Questions and answers on redesigning a nanobody against a VRR-NUC domain protein

The target is a VRR-NUC domain-containing protein from Dyadobacter (the sequence shown may be one domain of it).

Target, numbered sequentially from its first residue: MRRAAKADDNQPVIVKSFRQLGWTVAHTHMIGRGFPDIIASKHLPSGYRFTVVIEIKDGEKAKSAQALTPDEVVWKDAWQGEYKIINSIEAVAEYHNWVVREFG

Starting binder, a nanobody, numbered the same way: QVQLQESGGGLVQAGGSLRLSCAASGRIRRIYNAGWFRQAPGKEREFVAAVIFIIDSTYYADSVKGRFTISRDNAKNTVFLQMNSLKPEDTAVYYCAGYIEPEDSEDGDQTLYWGKGTQVTVSS

The two are predicted to dock like this:
Amino acid sequence: MRRAAKADDNQPVIVKSFRQLGWTVAHTHMIGRGFPDIIASKHLPSGYRFTVVIEIKDGEKAKSAQALTPDEVVWKDAWQGEYKIINSIEAVAEYHNWVVREFG
Amino acid sequence: QVQLQESGGGLVQAGGSLRLSCAASGRIRRIYNAGWFRQAPGKEREFVAAVIFIIDSTYYADSVKGRFTISRDNAKNTVFLQMNSLKPEDTAVYYCAGYIEPEDSEDGDQTLYWGKGTQVTVSS
């Protein structure tokens, strides 16, 4: 039973929220060395296949605990594609709506 | 049940080559990514290479770029690691790992699976 665990780990909830909005999600955290936590992709109504790498942080934690690590900063700065930091279910919904509006 | 099985390890002289294979078996709906990790005695397990299936992209640790190549055979659910220009510091147990969605899971659920590892020994 994981009721107490919602404060411990928000990644499963974030991933499920993306999937419920129609995104395909690949977990990539195991790569390490600043690599983002997941990659999400969605086939938009426009026909465009939108892909974004996502770093997941816990919005319930202090802002310092949500900061990118040095390895994550290096990785992010070298990446030329879509990159997003997501820290809550609300942020998932906001980002989804933005993507659909801007690229859909 | 889903299982990963490595093969192709062994003893090789410095400068030589080996090809590792990782076969995924069981009732698999989708493989999201797969990769190779290695662990030398007394060291932490470290990332070597990965292929991310949904974007068809590969990634490598700096220490192996240009020498190692990851590839896959989707028809056989198999991932390969071609290791060229091997050095003594490449000596390690090499593990296959991947995020795989079993057929009997919820749609989109994926679990990290690990193989048992295969020994690679590079002599000077």
């Amino acid at each position: 039973m994981r009721r107490a665990a919602k404060a411990d780990d928000n990644q499963p909830v974030i991933v499920k929220s993306f999937r419920q909005l129609g995104w395909t999600v690949a977990h990539t955290h195991m790569i390490g060395r600043g690599f983002p936590d997941i990659i999400a992709s969605k086939h938009l109504p426009s026909g465009y296949r939108f892909t974004v790498v996502i770093e997941i942080k816990d919005g319930e934690k202090a802002k310092s605990a949500q900061a990118l690590t040095p390895d994550e900063v290096v990785w992010k700065d070298a990446w030329q594609g879509e990159y997003k930091i997501i820290n809550s279910i609300e942020a998932v919904a906001e980002y989804h709506n933005w993507v659909v509006r801007e690229f859909g | 049940q889903v299982q990963l099985q490595e093969s192709g390890g062994g003893l090789v002289q410095a400068g030589g080559s080996l090809r590792l294979s990782c076969a995924a078996s069981g009732r698999i709906r989708r493989i999201y990514n797969a990769g190779w990790f290695r662990q030398a005695p007394g060291k932490e397990r470290e990332f070597v290479a990965a292929v991310i299936f949904i974007i068809d992209s590969t990634y490598y640790a700096d220490s192996v770029k240009g020498r190692f190549t990851i590839s896959r055979d989707n028809a056989k659910n198999t991932v390969f690691l071609q290791m060229n220009s091997l050095k003594p510091e490449d000596t390690a147990v090499y593990y296959c790992a991947g995020y795989i969605e079993p057929e009997d899971s919820e749609d989109g659920d994926q679990t990290l699976y690990w193989g048992k590892g295969t020994q690679v020994t590079v002599s000077s």

Everything said here about structure and binding comes from computation; none of it has been measured.

1. Q: What consequence do isoleucine in place of Asn33, phenylalanine in place of Ile54 and proline in place of Gln110 have for the binding of the binder to the target?
A: Binding is predicted to become much weaker, so the parent, meaning the best design so far, remains the starting binder. In the parent, Asn33 (CDR1) hydrogen-bonds to the backbone of the target's His27, Ile54 (CDR2) lies against Thr24, Ala26 and Ile39, and Gln110 (CDR3) hydrogen-bonds to the backbone of Val25 and His27. The variant has no reliable predicted placement. Proline's side chain cannot replace glutamine's hydrogen bonds, which may contribute, but the three edits are not separated.

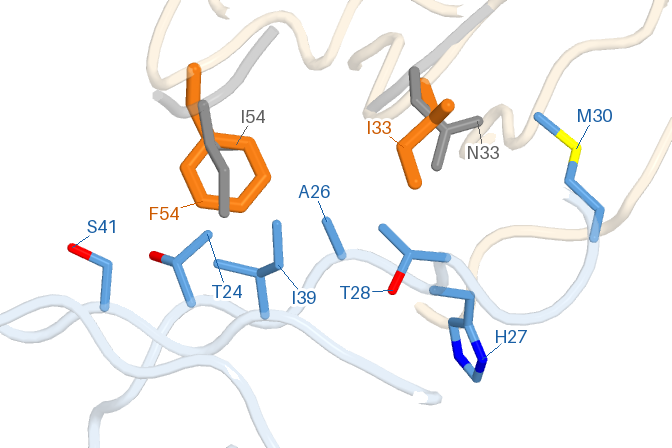
Isoleucine in place of Asn33 and phenylalanine in place of Ile54, laid onto the earlier pose near target residues Thr24, Ala26, His27 and Ile39, with the old side chains gray, the new ones orange and the target's blue. In every panel, a dashed line is a polar contact in that particular model; the text follows the consensus of the predictions, so the two can differ.

2. Q: Are asparagine in place of Tyr32, lysine in place of Ile52 and aspartate in place of Tyr99 harmful or helpful?
A: Harmful, by a large predicted margin; the parent stays. Tyr32 (CDR1) covers the target's Val25 and Ala26, Ile52 (CDR2) meets Ile39, and Tyr99 (CDR3) rests on His27 and Met30. All three contacts are largely nonpolar, and the variant's pose cannot be trusted. A likely cost is Lys52, which would bring a charge to greasy Ile39.

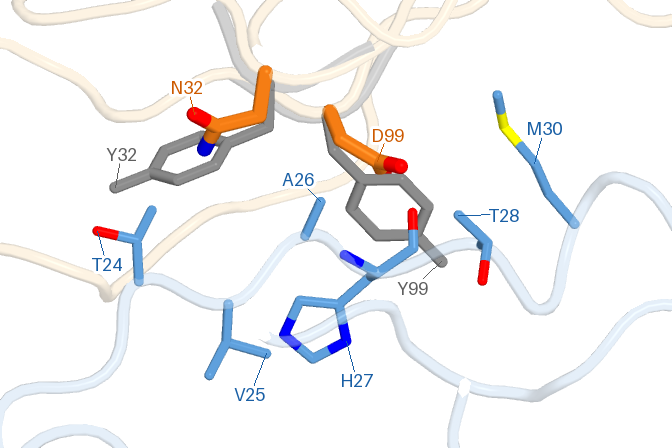
Asparagine in place of Tyr32 and aspartate in place of Tyr99, laid onto the earlier pose near target residues Val25, Ala26, His27 and Met30.

3. Q: True or false: compared with the parent, aspartate in place of Asn33, Ser105 and Glu106 changes binding to the target very little.
A: False; binding is predicted to deteriorate greatly, and the parent is kept. Ser105 and Glu106 (both CDR3) have no steady contact with the target, whereas Asn33 holds the backbone of His27. That draws attention to Asp33, which adds a negative charge, but with no dependable pose the contacts do not explain the result.

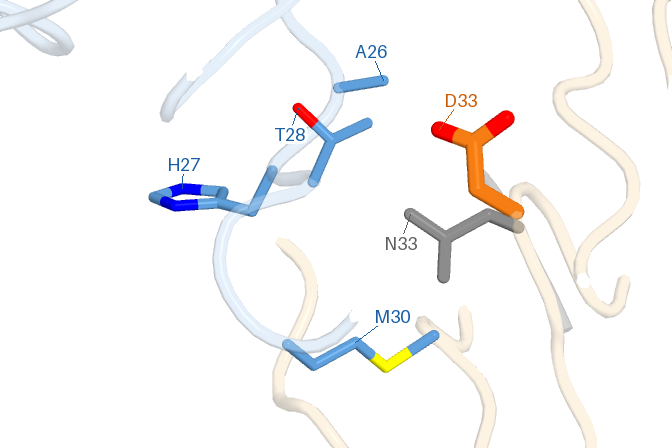
Aspartate in place of Asn33, laid onto the earlier pose near target residues Ala26, His27, Thr28 and Met30.

4. Q: What consequence do leucine in place of Tyr32, tryptophan in place of Tyr59 and alanine in place of Gly108 have for binding?
A: Binding is expected to become weaker, and the parent stands. Trp59 (CDR2) keeps Tyr59's contact with the target's Phe35 and adds Trp75 and Trp79. Elsewhere there are losses: Leu32 only grazes Val25 and Ala26, and Ala108 (CDR3) no longer makes the backbone hydrogen bond that Gly108 gives Arg19. The extra aromatic contact apparently does not repay them.

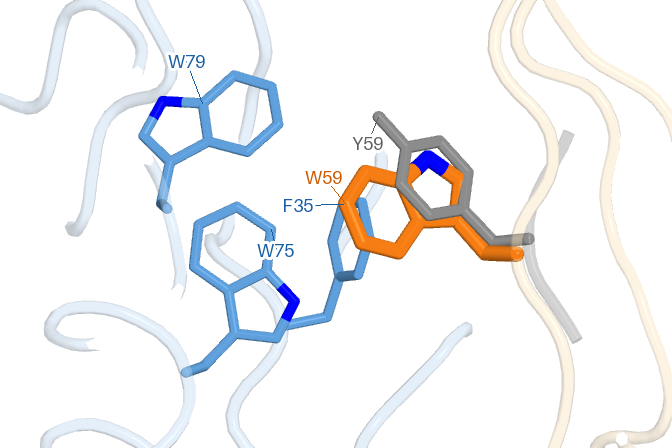
Tryptophan in place of Tyr59, near target residues Phe35, Trp75 and Trp79.

5. Q: Are histidine in place of Ile55, phenylalanine in place of Tyr99 and serine in place of Asp109 harmful or helpful?
A: Harmful, with a large predicted loss; the parent is unchanged. Ile55 (CDR2) sits on the target's Ile39, and Asp109 (CDR3) forms a salt bridge with Arg19. Phe99 keeps an aromatic ring, but Ser109 has no charge to offer Arg19, a plausible part of the cost. The variant's placement is too uncertain to say more.

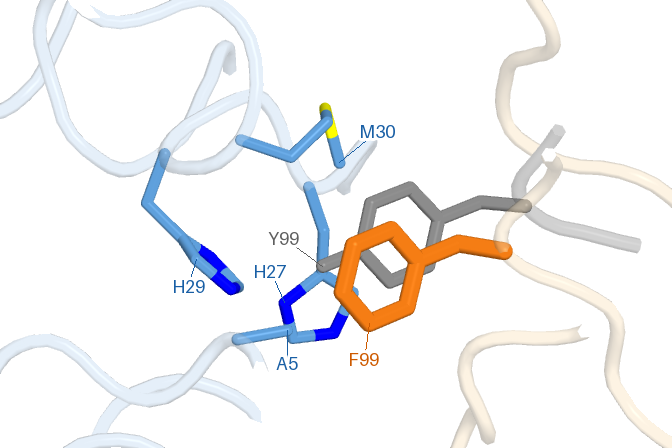
Phenylalanine in place of Tyr99, near target residues Ala5, His27, His29 and Met30.

6. Q: True or false: compared with the parent, serine in place of Arg30, aspartate in place of Asn33 and aspartate in place of Gln110 change binding to the target very little.
A: False; binding is predicted to deteriorate, so the parent remains. Here the pose is readable, though shifted. Asp33 still hydrogen-bonds to the backbone of His27, and Asp110 gains a salt bridge with Arg19. But Gln110's bond to the backbone of Val25 is gone, Arg30 (CDR1) gives up a slight touch on Thr24, and Tyr32 leaves Val25 and Ala26 for Arg19. One new salt bridge seems not to offset the rearrangement.

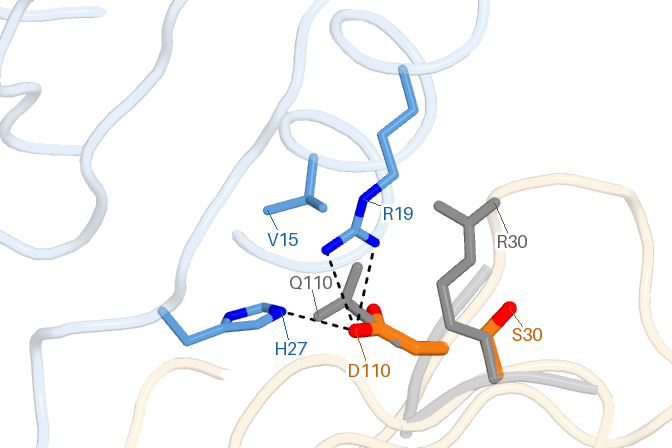
Aspartate in place of Gln110 and serine in place of Arg30, with the old binder laid onto the new pose, near target residues Val15, Arg19 and His27.

7. Q: What consequence do valine in place of Tyr59, lysine in place of Tyr99 and tyrosine in place of Gln110 have for binding?
A: Binding is predicted to become much weaker; the parent holds. Valine is smaller than the tyrosine that covers Phe35, and Lys99 exchanges a ring for a positive charge beside His27 and Met30. Either could hurt, as could losing Gln110's hydrogen bonds. No credible pose is available to choose between them.

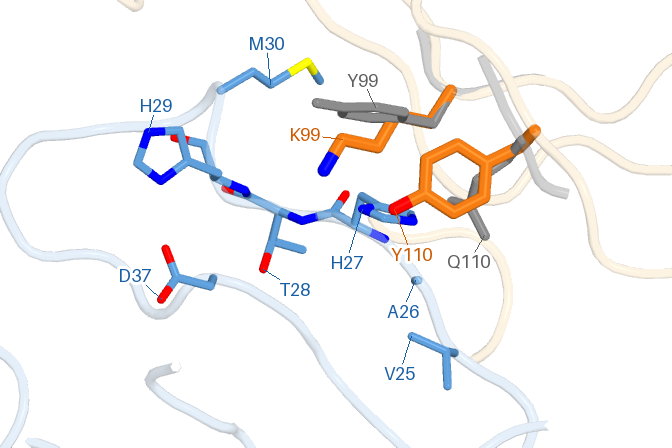
Tyrosine in place of Gln110 and lysine in place of Tyr99, laid onto the earlier pose near target residues Val25, His27, Met30 and Asp37.

8. Q: Are tyrosine in place of Arg30, tryptophan in place of Asp109 and tyrosine in place of Leu112 harmful or helpful?
A: Harmful, it is predicted, and strongly so; the parent stays. Arg30 and Leu112 (CDR3) make only slight contact in the parent, with Thr24 and Met30 respectively. Asp109 does more, pairing its negative charge with Arg19, and tryptophan cannot do that. This is the likeliest loss, though the variant's pose is unreliable.

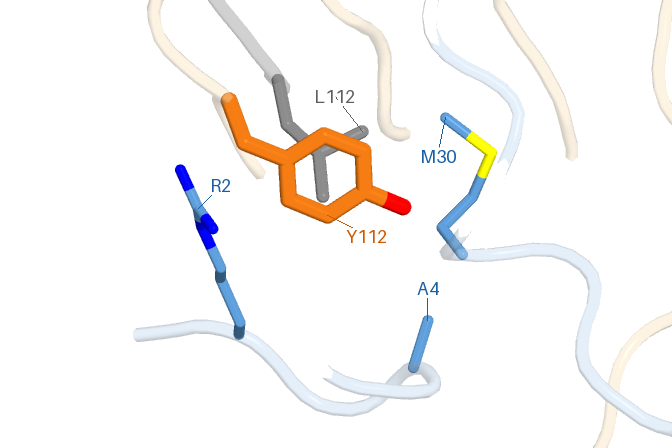
Tyrosine in place of Leu112, near target residues Arg2, Ala4 and Met30.

9. Q: True or false: compared with the parent, methionine in place of Gly35, leucine in place of Ile52 and leucine in place of Tyr59 change binding to the target very little.
A: True, according to the prediction; with no gain, the parent is kept. Met35 (CDR1) now rests firmly on the target's Met30, and Leu59 still covers Phe35. Against that, Leu52 moves from Ile39 to Thr28, and Ala50 (CDR2) loses Ile31. Every new side chain is nonpolar, like much of the surface it meets, and gains and losses seem to balance.

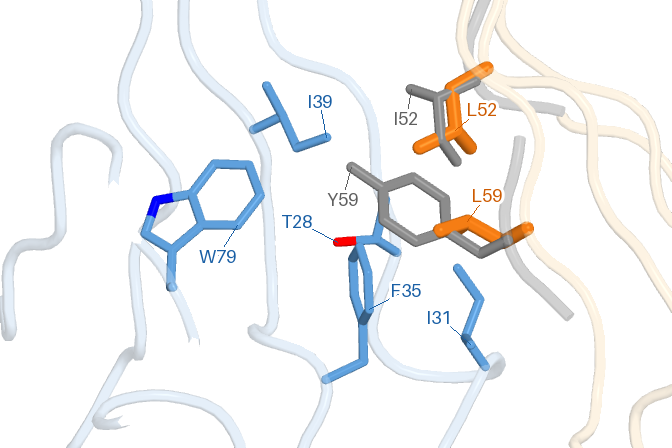
Leucine in place of Ile52 and Tyr59, near target residues Thr28, Ile31, Phe35 and Ile39.

10. Q: What consequence do valine in place of Ile55, valine in place of Ala97 and serine in place of Gly108 have for binding?
A: Binding is expected to become weaker, and the parent stands. Val55 is a smaller greasy side chain facing Ile39, Ala97 (CDR3) merely brushes Met30, and Gly108 supplies the backbone hydrogen bond to Arg19. These edits look mild, yet the variant has no firm predicted pose, so the contacts cannot show which one matters.

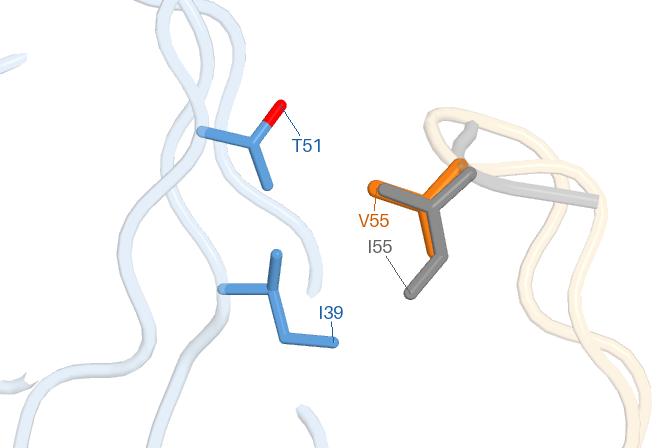
Valine in place of Ile55, near target residues Ile39 and Thr51.

11. Q: Are isoleucine in place of Asn33, tyrosine in place of Phe53 and phenylalanine in place of Ile54 harmful or helpful?
A: Helpful, apparently: binding is predicted to improve, and this variant, with all three edits, becomes the parent. Phe54 reaches Thr24, Val25, Ala26, Ile39 and Ser41, more of the strands than Ile54 covered. Ile33 gives up the hydrogen bond to His27 but lies on Met30. Position 53 (CDR2) has no steady contact before or after. The broader nonpolar surface of Phe54 probably helps, though the edits came together.

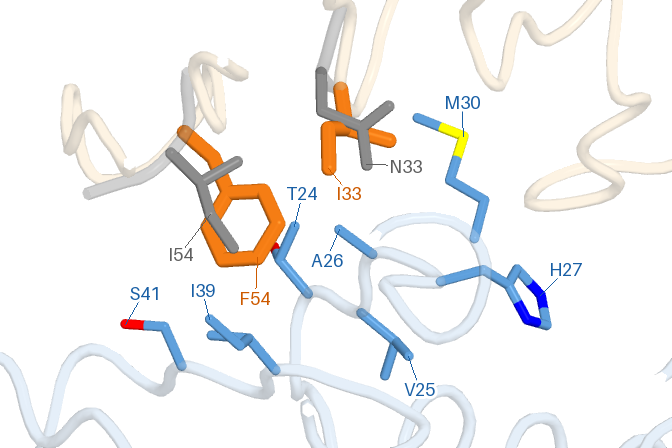
Phenylalanine in place of Ile54 and isoleucine in place of Asn33, near target residues Thr24, Ala26, Met30, Ile39 and Ser41.

12. Q: True or false: compared with the new parent, isoleucine in place of Phe54, valine in place of Ile100 and aspartate in place of Gly108 change binding to the target very little.
A: False; binding is predicted to deteriorate, and the parent keeps Phe54. Ile54 loses Ser41 but holds its other contacts. Ile100 (CDR3) has no steady contact to lose. Asp108 barely reaches Arg19, although their charges are opposite, and the backbone hydrogen bond from Gly108 disappears. Both that loss and the smaller side chain at 54 may contribute.

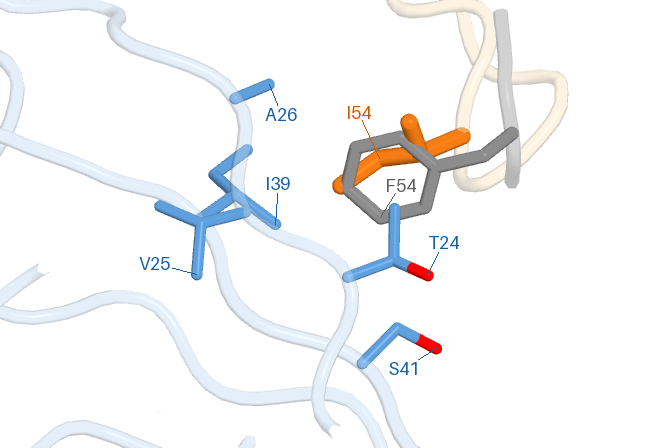
Isoleucine in place of Phe54, near target residues Thr24, Val25, Ala26, Ile39 and Ser41.

13. Q: What consequence do tyrosine in place of Phe54, glutamate in place of Tyr59 and glycine in place of Ala97 have for binding?
A: Binding is predicted to become weaker; the parent is unchanged. Tyr54 gains a hydrogen bond to Ser41 but leaves Val25, Ala26 and Ile39. Glu59 still touches Phe35 and adds Ile31, and the binder's Asp62 (framework) gains a salt bridge with Arg33. The lost nonpolar contact at 54 plausibly outweighs these gains.

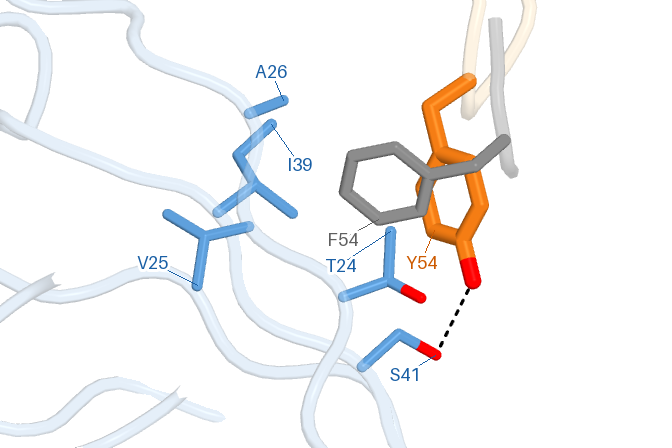
Tyrosine in place of Phe54, near target residues Thr24, Val25, Ala26, Ile39 and Ser41.

14. Q: Are proline in place of Phe54, aspartate in place of Tyr59 and tyrosine in place of Leu112 harmful or helpful?
A: Harmful, and severely so by prediction; the parent stays. Proline has no aromatic ring to spread over the strands, and Asp59 would set a charge against Phe35. Both are reasonable suspects, but the binder's placement is not dependable enough to divide the blame.

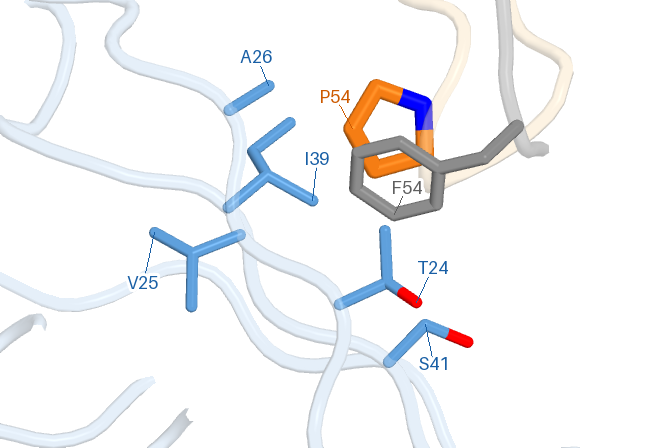
Proline in place of Phe54, laid onto the earlier pose near target residues Thr24, Val25, Ala26, Ile39 and Ser41.

15. Q: True or false: compared with the parent, glutamine in place of Tyr99, glutamate in place of Asp109 and proline in place of Gln110 change binding to the target very little.
A: False; a large deterioration is predicted, and the parent remains. In this parent Asp109 no longer holds Arg19, while Tyr99 lies on His27 and Met30 and Gln110 bonds to the backbone of Val25. Gln99 is polar but has neither ring nor charge, a possible weakness. The pose is too doubtful to confirm it.

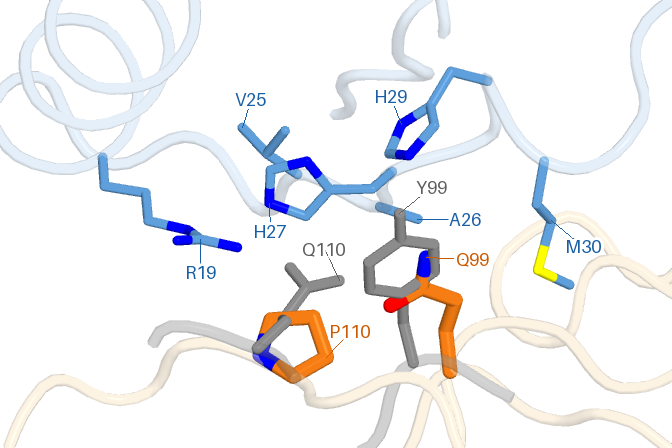
Glutamine in place of Tyr99 and proline in place of Gln110, near target residues Arg19, Val25, His27 and Met30.

16. Q: What consequence do asparagine in place of Ile33, isoleucine in place of Phe54 and proline in place of Gln110 have for binding?
A: Binding is predicted to become much weaker, so the parent stands. Two edits restore the starting residues, giving up Ile33's contact with Met30 and Phe54's wide cover of the strands. The third removes Gln110's hydrogen bond to Val25. With no convincing pose, their shares remain unknown.

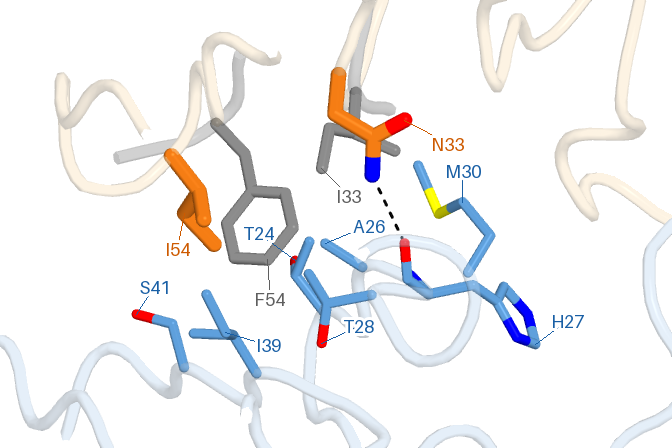
Isoleucine in place of Phe54 and asparagine in place of Ile33, near target residues Thr24, Ala26, Met30, Ile39 and Ser41.

17. Q: Are glutamine in place of Ile33, glutamine in place of Tyr59 and serine in place of Tyr99 harmful or helpful?
A: Harmful, with a large predicted loss; the parent is kept. Yet hydrogen bonds increase: Gln33 reaches the backbone of Thr28, Met30 and Ile31, and Gln59 that of Arg33. Meanwhile the pose shifts, Ser99 drops His27, and Phe54 drops Val25. The new polar contacts apparently do not make up for the lost greasy and aromatic surface.

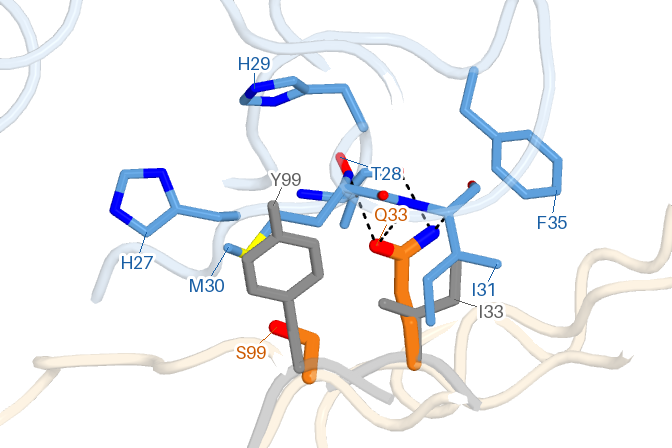
Glutamine in place of Ile33 and serine in place of Tyr99, with the old binder laid onto the new pose, near target residues His27, Thr28, Met30 and Ile31.

18. Q: True or false: compared with the parent, lysine in place of Arg30, isoleucine in place of Gly108 and asparagine in place of Leu112 change binding to the target very little.
A: False; binding is predicted to deteriorate greatly, and the parent stays. Lys30 preserves the positive charge near Thr24. Ile108 puts a bulky side chain where glycine has none, beside Arg19, and Asn112 is polar near Met30. The bulk at 108 is a fair suspect, but no secure pose supports it.

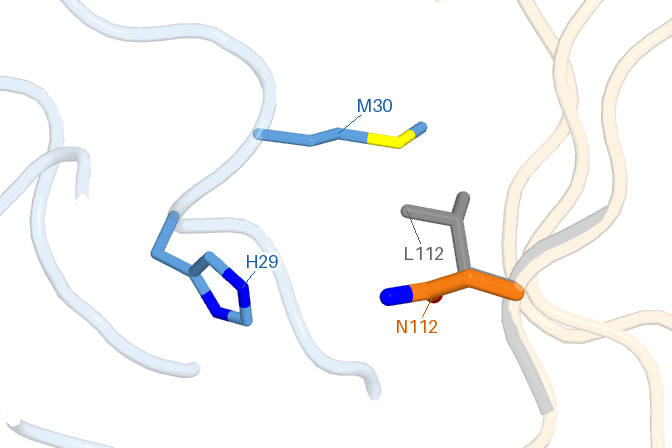
Asparagine in place of Leu112, laid onto the earlier pose near target residues His29 and Met30.

19. Q: What consequence do glutamate in place of Tyr99, glutamate in place of Asp109 and proline in place of Gln110 have for binding?
A: Binding is predicted to become stronger, and this variant becomes the parent. Glu99 leaves Met30 but hydrogen-bonds to both the backbone and the side chain of His27. Glu109 and Pro110 now lie against Arg19, and Asp62 pairs with Arg33. Variant 15 differs only in having Gln99, so in this setting the acid at 99 is what separates a large predicted loss from a gain. Its negative charge probably suits His27 and the nearby arginine.

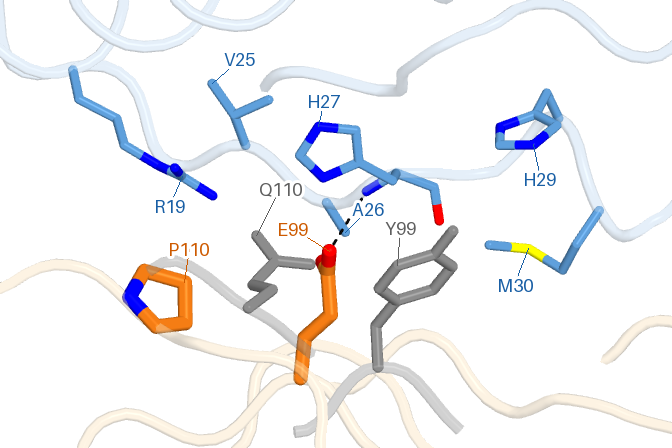
Glutamate in place of Tyr99 and proline in place of Gln110, near target residues Arg19, Val25, His27 and Met30.

The last variant is the overall best, predicted to bind far better than the starting binder, with moderate confidence in its interface. It carries Ile33, Tyr53, Phe54, Glu99, Glu109 and Pro110.

Final binder: QVQLQESGGGLVQAGGSLRLSCAASGRIRRIYIAGWFRQAPGKEREFVAAVIYFIDSTYYADSVKGRFTISRDNAKNTVFLQMNSLKPEDTAVYYCAGEIEPEDSEDGEPTLYWGKGTQVTVSS

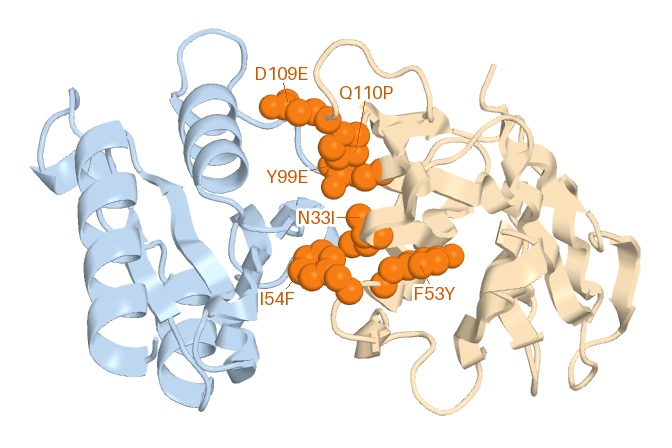
The whole final complex, target pale blue and binder pale orange, with the side chains that differ from the start as orange spheres.

What does this target want from a binder? The predictions favor a greasy, aromatic CDR2 against its strands. Position 54 carries much of this: phenylalanine covers Thr24 through Ala26, Ile39 and Ser41, and variants with isoleucine, tyrosine or proline there fare worse, though always alongside other edits. Position 52 suits a nonpolar side chain. Position 59 should cover Phe35; tyrosine serves well and leucine seems tolerable.

In CDR3, the predictions favor glutamate at 99, facing His27, together with Glu109 and Pro110 against Arg19. This is a matched set: Pro110 appears in three losing variants, and aspartate at 99 fails in other company, so neither proline nor negative charge is a general remedy. Gly108 is best left alone, since alanine, serine, aspartate and isoleucine all accompany losses. At 33, isoleucine belongs to the best design, while aspartate and glutamine appear only in weaker ones. Framework Asp62 is worth keeping for Arg33.

What to avoid is giving up nonpolar cover of the strands for a few extra polar contacts, or putting lysine at 52 or 99, though neither lysine was tested alone.